The target was the nucleoside triphosphatase NudI from an unclassified Candidatus Cardinium, possibly just one domain of it: MALIFLEGCLMSFSDGLIEDFKPIYQIAVCYIVNKDGKVLLLKRDDSNLCGGKWCAPGGKLEKDETPIQTVIRETFEETAIQLNQAQLVFEQTVYMRLLQQETKQDAIDYILHLFKTIAFKDQPTITLNKEHTDYVWVNLQECNKLKVIPGGKELLQLCVSSTDTANLGKYLPLR

The starting design was a 66-residue minibinder: SIMKEFLKAAREFVAKQDNPDSPPTEEDAIKLKKLQKKLSKELRKKGYSVIIFLAGNLLMIIEKNQ

A model of the two together, with the target as the first chain:
């Protein structure tokens, strides 16, 4: 049983593993997996933050939302794909600190909840809203050739189970 | 603390990435990697299992579940 490991993880962030970590929002994202094992990336509209860069479907948690509810809502808004909870696999919580250069600006802290779907049997139909201008289905190697948002390649690597993924720094095998 | 040393080195590294006249050197990257490895060892001794990335100016800390 992994009870001791789970307690250690909980204690590390509640006990200040990262000095003064104070998240101001939470994000949930989801890699939608097609029958070929590729994931859906969306190209952000040029008028938005990180415009022209590729990202997974997702967004900020609204008040009283769970991360699962956020993934389902944002995916439908952004792609018209209707997910249900049974299709979702939780992969990882990631604690983010955006490091600032300016002396008067504090670091921006947030939490990201990372999901993927079980593989779709049929290729889902994509209908984008105005927040995104294009979409693509990629594997990790194809993703490495794209201009993704900061951390996007690392997030996809965390979702892909392989020997190469086991070398992404120092982490323990899953149960 | 080693966390404080790591964070200071990460901020200095990010500052150099934004300065085209003085970009980060190979020595800067080696120093940061050594501090990251030392930090991970110290945290493991305390029972924490984490992975740390620096993606541009984004510090990513991942807790590994058993």
């Amino acid at each position: 049983m992994a009870l001791i490991f789970l307690e250690g993880c909980l204690m590390s962030f509640s006990d200040g593993l990262i000095e003064d970590f104070k998240p101001i929002y939470q994000i949930a994202v989801c890699y939608i997996v097609n029958k070929d094992g590729k994931v859906l990336l969306l190209k952000r509209d040029d008028s938005n933050l990180c415009g022209g860069k590729w990202c997974a479907p997702g967004g900020k948690l609204e008040k009283d939302e769970t991360p699962i509810q956020t993934v389902i809502r944002e995916t439908f808004e952004e792609t018209a794909i209707q997910l249900n909870q049974a299709q979702l696999v939780f992969e990882q919580t990631v604690y983010m600190r955006l490091l600032q250069q300016e002396t008067k600006q504090d670091a921006i802290d947030y939490i990201l909840h990372l999901f993927k779907t079980i593989a779709f049997k049929d290729q889902p139909t994509i209908t984008l809203n105005k927040e995104h201008t294009d979409y693509v289905w990629v594997n990790l190697q194809e993703c490495n050739k794209l201009k993704v948002i900061p951390g996007g390649k690392e997030l996809l690597q965390l979702c892909v189970s392989s020997t190469d993924t086991a070398n992404l720094g120092k982490y323990l095998p899953l149960r | 603390s080693i966390m404080k040393e790591f964070l200071k080195a990460a901020r200095e590294f990010v500052a150099k990435q934004d300065n085209p006249d003085s970009p980060p050197t190979e020595e800067d990257a080696i120093k940061l990697k050594k501090l990251q490895k030392k930090l991970s060892k110290e945290l493991r001794k305390k029972g924490y299992s984490v992975i740390i990335f620096l993606a541009g100016n984004l510090l990513m800390i991942i807790e590994k579940n058993q």

The site centered on a target strand, Gln92 to Leu98. Binder strand 2 paired with it, Leu59 and Ile61 making backbone hydrogen bonds to the target's Arg97 and Tyr95. The binder's Leu58, Met60 and Ile62 lay on a largely hydrophobic patch including target Val94, Met96, Leu155 and Leu158, while its helices reached the target loops around Leu17 and Gln100. All structures and binding changes here were computed, and none was measured at the bench.

The first variant was L7F+Y48H. Binder Leu7, in helix 1, had grazed target Arg97, and binder Tyr48, in a loop, had rested on target Ser12 and Leu17. The pair was predicted to be beneficial for binding and became the running best. Phe7 packed against the target's Ile18 and Arg97, while His48 kept only Leu17. The pose shifted, bringing binder Met3 onto target Ile18 and Glu19 and letting binder Asn57 hydrogen-bond to the target's Leu99 backbone. The larger ring at position 7 may have filled spare room, but the credit could not be divided between the swaps.

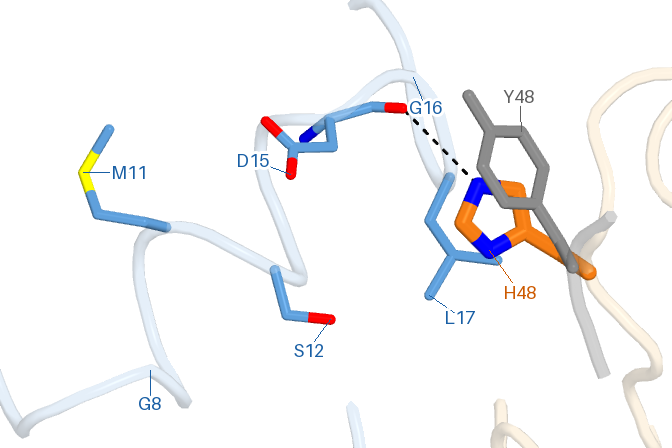
Y48H near target Ser12, Asp15 and Leu17, with the old side chain gray, the new one orange and the target's residues blue. Each close-up shows one of several predicted models, with close polar atoms joined by dashes; only those that persist from model to model count as bonds in the text.

Next came I51D+L59W. Binder Ile51, in strand 1, had no stable target contact; Leu59 had paired with target Arg97 and packed against it and Leu99. Modelled affinity fell sharply, and the pair was dropped. Asp51 stayed off the target. Trp59 retained Arg97 but lost Leu99, and binder Phe53 came away from target Glu154. The indole may have been too bulky, or aspartate, a poor strand former, may have unsettled the binder's sheet.

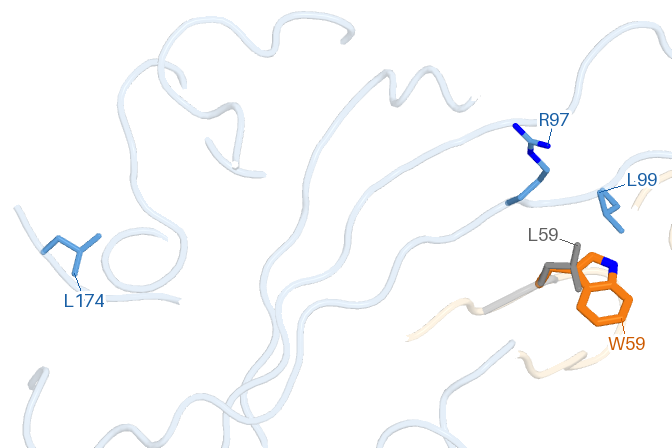
L59W beside target Arg97, Leu99 and Leu174.

In L32G+L54F, the binder gave up Leu32 of helix 2, which had lain against target Leu174, and Leu54 of strand 1, which had brushed target Leu99, Leu172 and Leu174. It was predicted to hold on far more loosely than the running best, with no reliable placement on the target. Glycine removes packing and tends to weaken a helix, and phenylalanine could have crowded the nearby leucines; either might have been responsible.

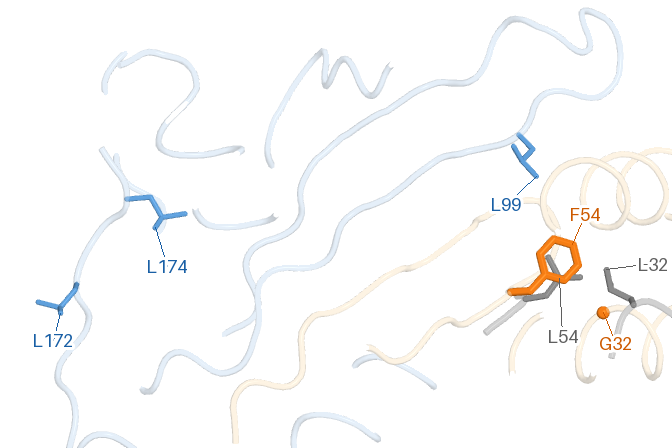
L32G+L54F with target Leu99, Leu172 and Leu174.

S40G+L59Y combined a swap at binder Ser40, a helix 2 residue without lasting target contact, with another at Leu59, on target Arg97 and Leu99. The calculation showed a large loss in affinity and yielded no trustworthy complex. A ring at 59 had again accompanied a steep fall, but again with a partner swap that could have disturbed the fold.

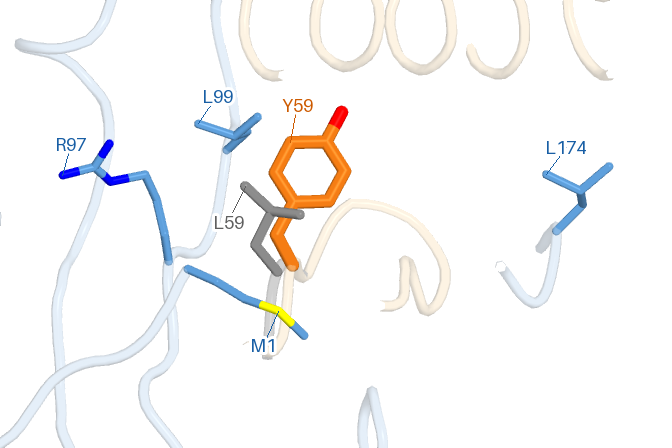
L59Y near target Arg97, Leu99 and Leu174.

R11V+F53K replaced binder Arg11, in helix 1, by now only skimming target Leu99, Gln100 and Gln105, and binder Phe53, in strand 1, which had leaned on target Glu154. The predicted outcome was a wash, so the running best stood. In a shifted pose, Val11 lightly touched Leu99 and Lys53 packed on Glu154. Lysine's long aliphatic stem may have stood in for the ring, though its opposite charge to Glu154 brought no evident net benefit.

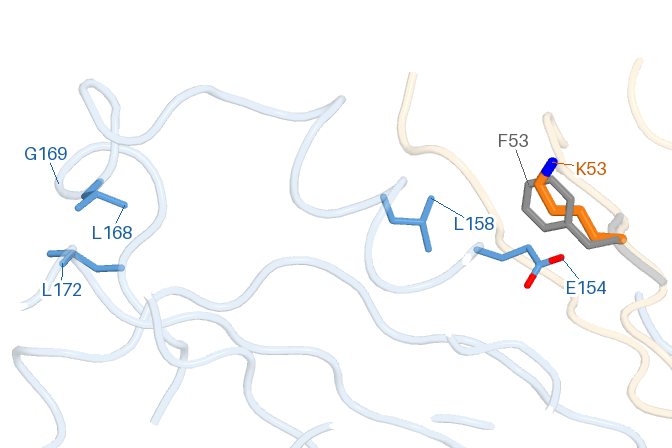
F53K with target Glu154, Leu158 and Leu168.

K33D reversed the charge of a binder helix 2 residue that had only just reached target Leu174. It had essentially no effect on computed binding and was not kept. Asp33 made the same glancing contact, although the pose moved and binder Glu63 lost its backbone hydrogen bond to target Gln92. The position was probably too peripheral for its charge to matter.

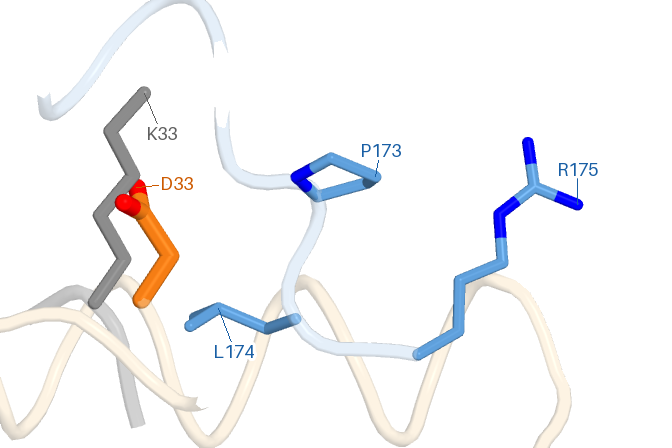
K33D beside target Pro173, Leu174 and Arg175.

L54I returned to the binder leucine that had brushed target Leu99, Leu172 and Leu174. The swap was predicted to be detrimental and was set aside. Ile54 held no consistent target contact, the pose shifted, and binder Asn57 lost a hydrogen bond to the target's Leu99 backbone. Since isoleucine is just as hydrophobic but branches nearer the backbone, shape was the likely issue. A specific fit for leucine would also agree with the earlier phenylalanine variant.

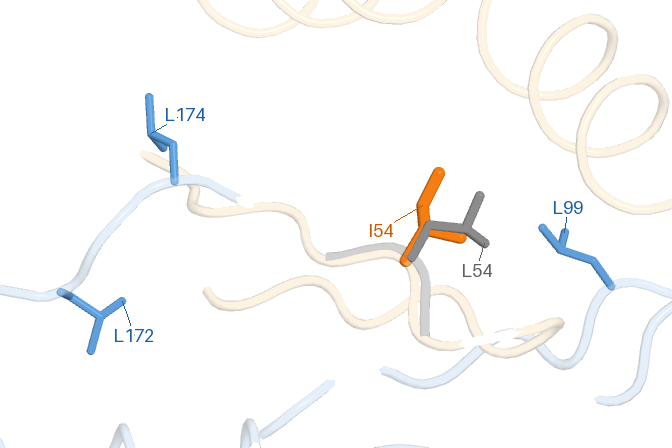
L54I with target Leu99, Leu172 and Leu174.

A55E altered the next residue of binder strand 1, an alanine in slight contact with target Pro150, Gly151 and Glu154. Here the expected affinity dropped, and alanine stayed. With the pose displaced, Glu55 packed on Pro150 and hydrogen-bonded to the Gly151 backbone, but its carboxylate sat close to that of Glu154. Repulsion, added bulk or both presumably outweighed the new bond.

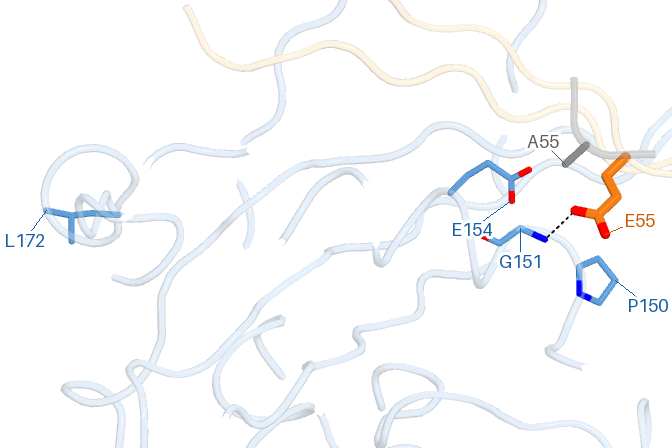
A55E near target Pro150, Gly151 and Glu154.

M3Q changed the start of binder helix 1, where methionine had lain across target Leu17, Ile18 and Glu19. The binder was predicted to hold on more tightly, and this became the running best. Gln3 still packed against Ile18 and Glu19, and it now hydrogen-bonded to the backbone of Leu17 and Glu19. Loops often leave backbone groups unpaired, and glutamine seemed to offer them an amide while keeping much of methionine's reach.

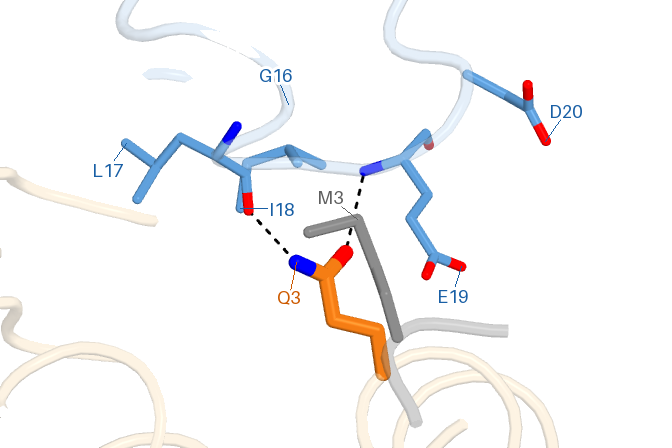
M3Q against the target loop from Gly16 to Asp20.

L43F+E63P followed. Binder Leu43, in helix 2, had packed on target Leu17. Binder Glu63, at the end of strand 2, had also touched Leu17, hydrogen-bonded to target Ser14, and made a backbone bond to target Gln92. The model showed a gain in affinity, and both swaps were carried forward. Phe43 remained on Leu17. Pro63 gave up Ser14 and Leu17 but packed against target Tyr95 and kept the Gln92 bond, which proline can accept through its carbonyl. A stiffer strand end or a broader hydrophobic face over Leu17 could have helped; neither swap was tried alone.

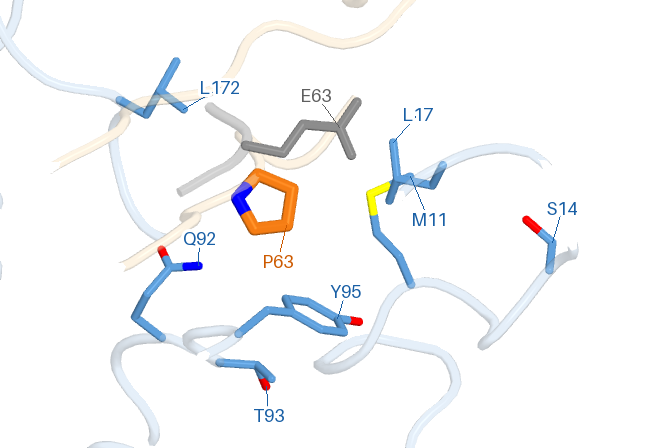
E63P with target Ser14, Leu17, Gln92 and Tyr95.

D18N+N65K involved binder Asp18, which had hydrogen-bonded from helix 1 to target Gln101, and binder Asn65, a tail residue with no persistent contact. Against the running best, the computed result was a draw, and the pair was left out. Asn18 merely rested on Gln101, and Lys65 stayed free. Binder Asn57 regained a hydrogen bond to the target's Leu99 backbone while Pro63 lost its bond to target Gln92, small changes that may have cancelled.

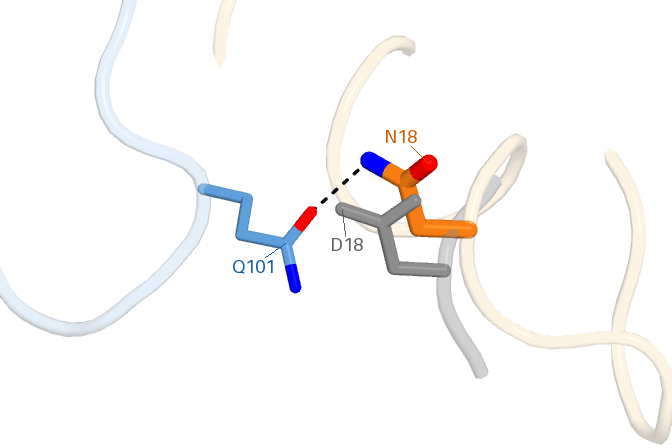
D18N beside target Gln101.

F7Y added a hydroxyl to the binder ring that by then sat against target Arg97, Leu99 and Ala107. Predicted binding was effectively unchanged, so phenylalanine remained. Tyr7 kept only Arg97, and binder Gln3 slipped off target Ile18, though the extra bond from binder Asn57 to target Leu99 reappeared. Perhaps an aromatic ring against Arg97 was sufficient here.

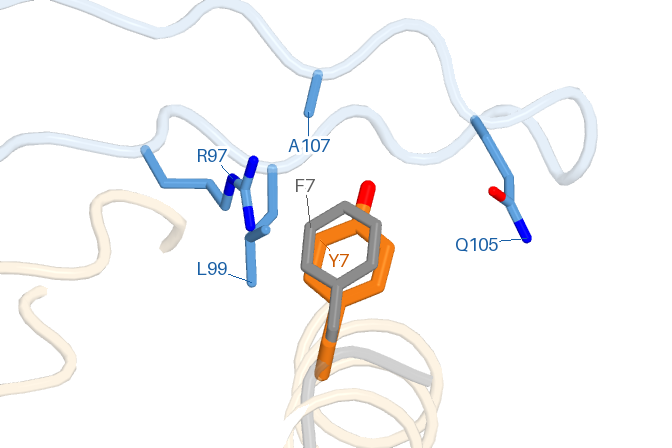
F7Y with target Arg97, Leu99, Gln105 and Ala107.

L59N was a lone swap at the binder leucine that had paired with and packed against target Arg97. It was predicted to be severely detrimental, leaving no dependable binding pose. Asparagine is close to leucine in size but polar and less suited to a strand, so it probably gave up both hydrophobic cover and support for the pairing. Together with the tryptophan and tyrosine variants, this suggested a preference for a medium aliphatic side chain, though only asparagine was tested in isolation.

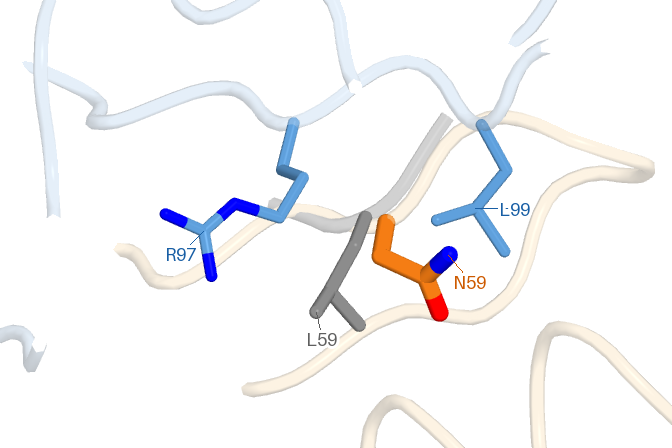
L59N beside target Arg97 and Leu99.

A55V+N57D changed binder Ala55, lightly touching target Pro150, Gly151 and Glu154, and binder Asn57, a loop residue paired backbone to backbone with target Leu99. Modelled affinity declined, and neither swap was adopted. Val55 packed on Pro150 and Glu154, and Asp57 kept the pairing while adding target Leu98 and Gln100; binder Asp18 lost its bond to target Gln101. The added contacts did not explain the decline. Limited room at 55 would fit both valine and glutamate, but the new charge at 57 could equally have been at fault.

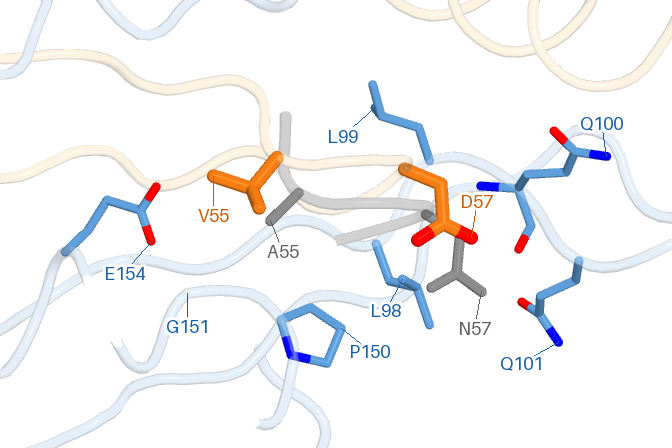
A55V+N57D with target Leu98, Leu99, Gln100, Pro150 and Glu154.

D18N+E27A revisited binder Asp18, the partner of target Gln101, along with binder Glu27, a helix 2 residue not engaged with the target. The binder was expected to hold on about as tightly as the running best, which was retained. Neither new residue made a stable target contact, and binder Asn57 once more picked up its extra bond to target Leu99. Both Asn18 variants thus lost the Gln101 hydrogen bond at no apparent net cost, suggesting that it was dispensable.

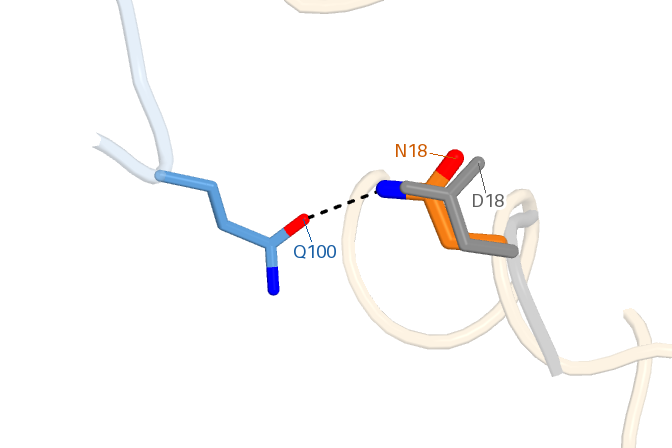
D18N near target Gln100, with the old binder laid onto the new pose.

The best design overall carried M3Q+L7F+L43F+Y48H+E63P, and it was predicted to bind far better than the start, with a confidently modelled interface: SIQKEFFKAAREFVAKQDNPDSPPTEEDAIKLKKLQKKLSKEFRKKGHSVIIFLAGNLLMIIPKNQ

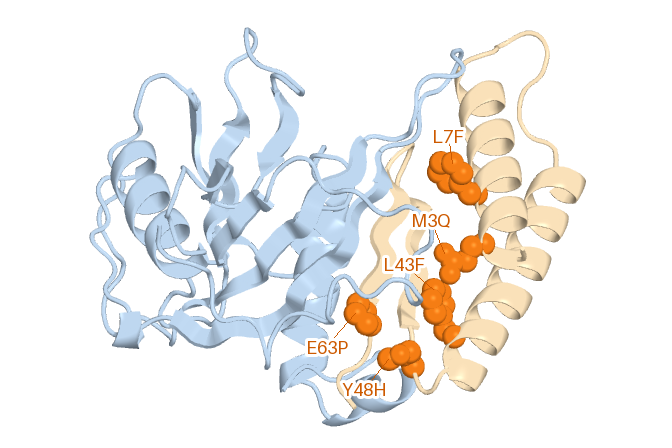
The whole final complex, with the target pale blue, the binder pale orange and the side chains that differ from the start as orange spheres.

For this target, the predictions favored a binder strand paired with target Gln92 to Leu99. Hydrophobic side chains at binder positions 58, 60, 61 and 62 carried much of the packing, though they were never varied, and leucine was the preferred residue at 59, against target Arg97. Around that core, the favored binder had glutamine at 3 to meet the backbone of target Leu17 and Glu19, and an aromatic ring at 7 against target Arg97. Phe43 and His48 over target Leu17, and Pro63 against target Tyr95, belonged to favorable pairs whose members were not tested separately.

Binder positions 11, 18, 27, 33, 53 and 65 appeared tolerant of the swaps tried. The predictions argued for keeping leucine at 54 and a small residue at 55, and against asparagine at 59 or an acid at 55 facing target Glu154. Less certainly, because those swaps came in pairs, they also disfavored large rings at 54 or 59, glycine in helix 2, and aspartate at 51 or 57.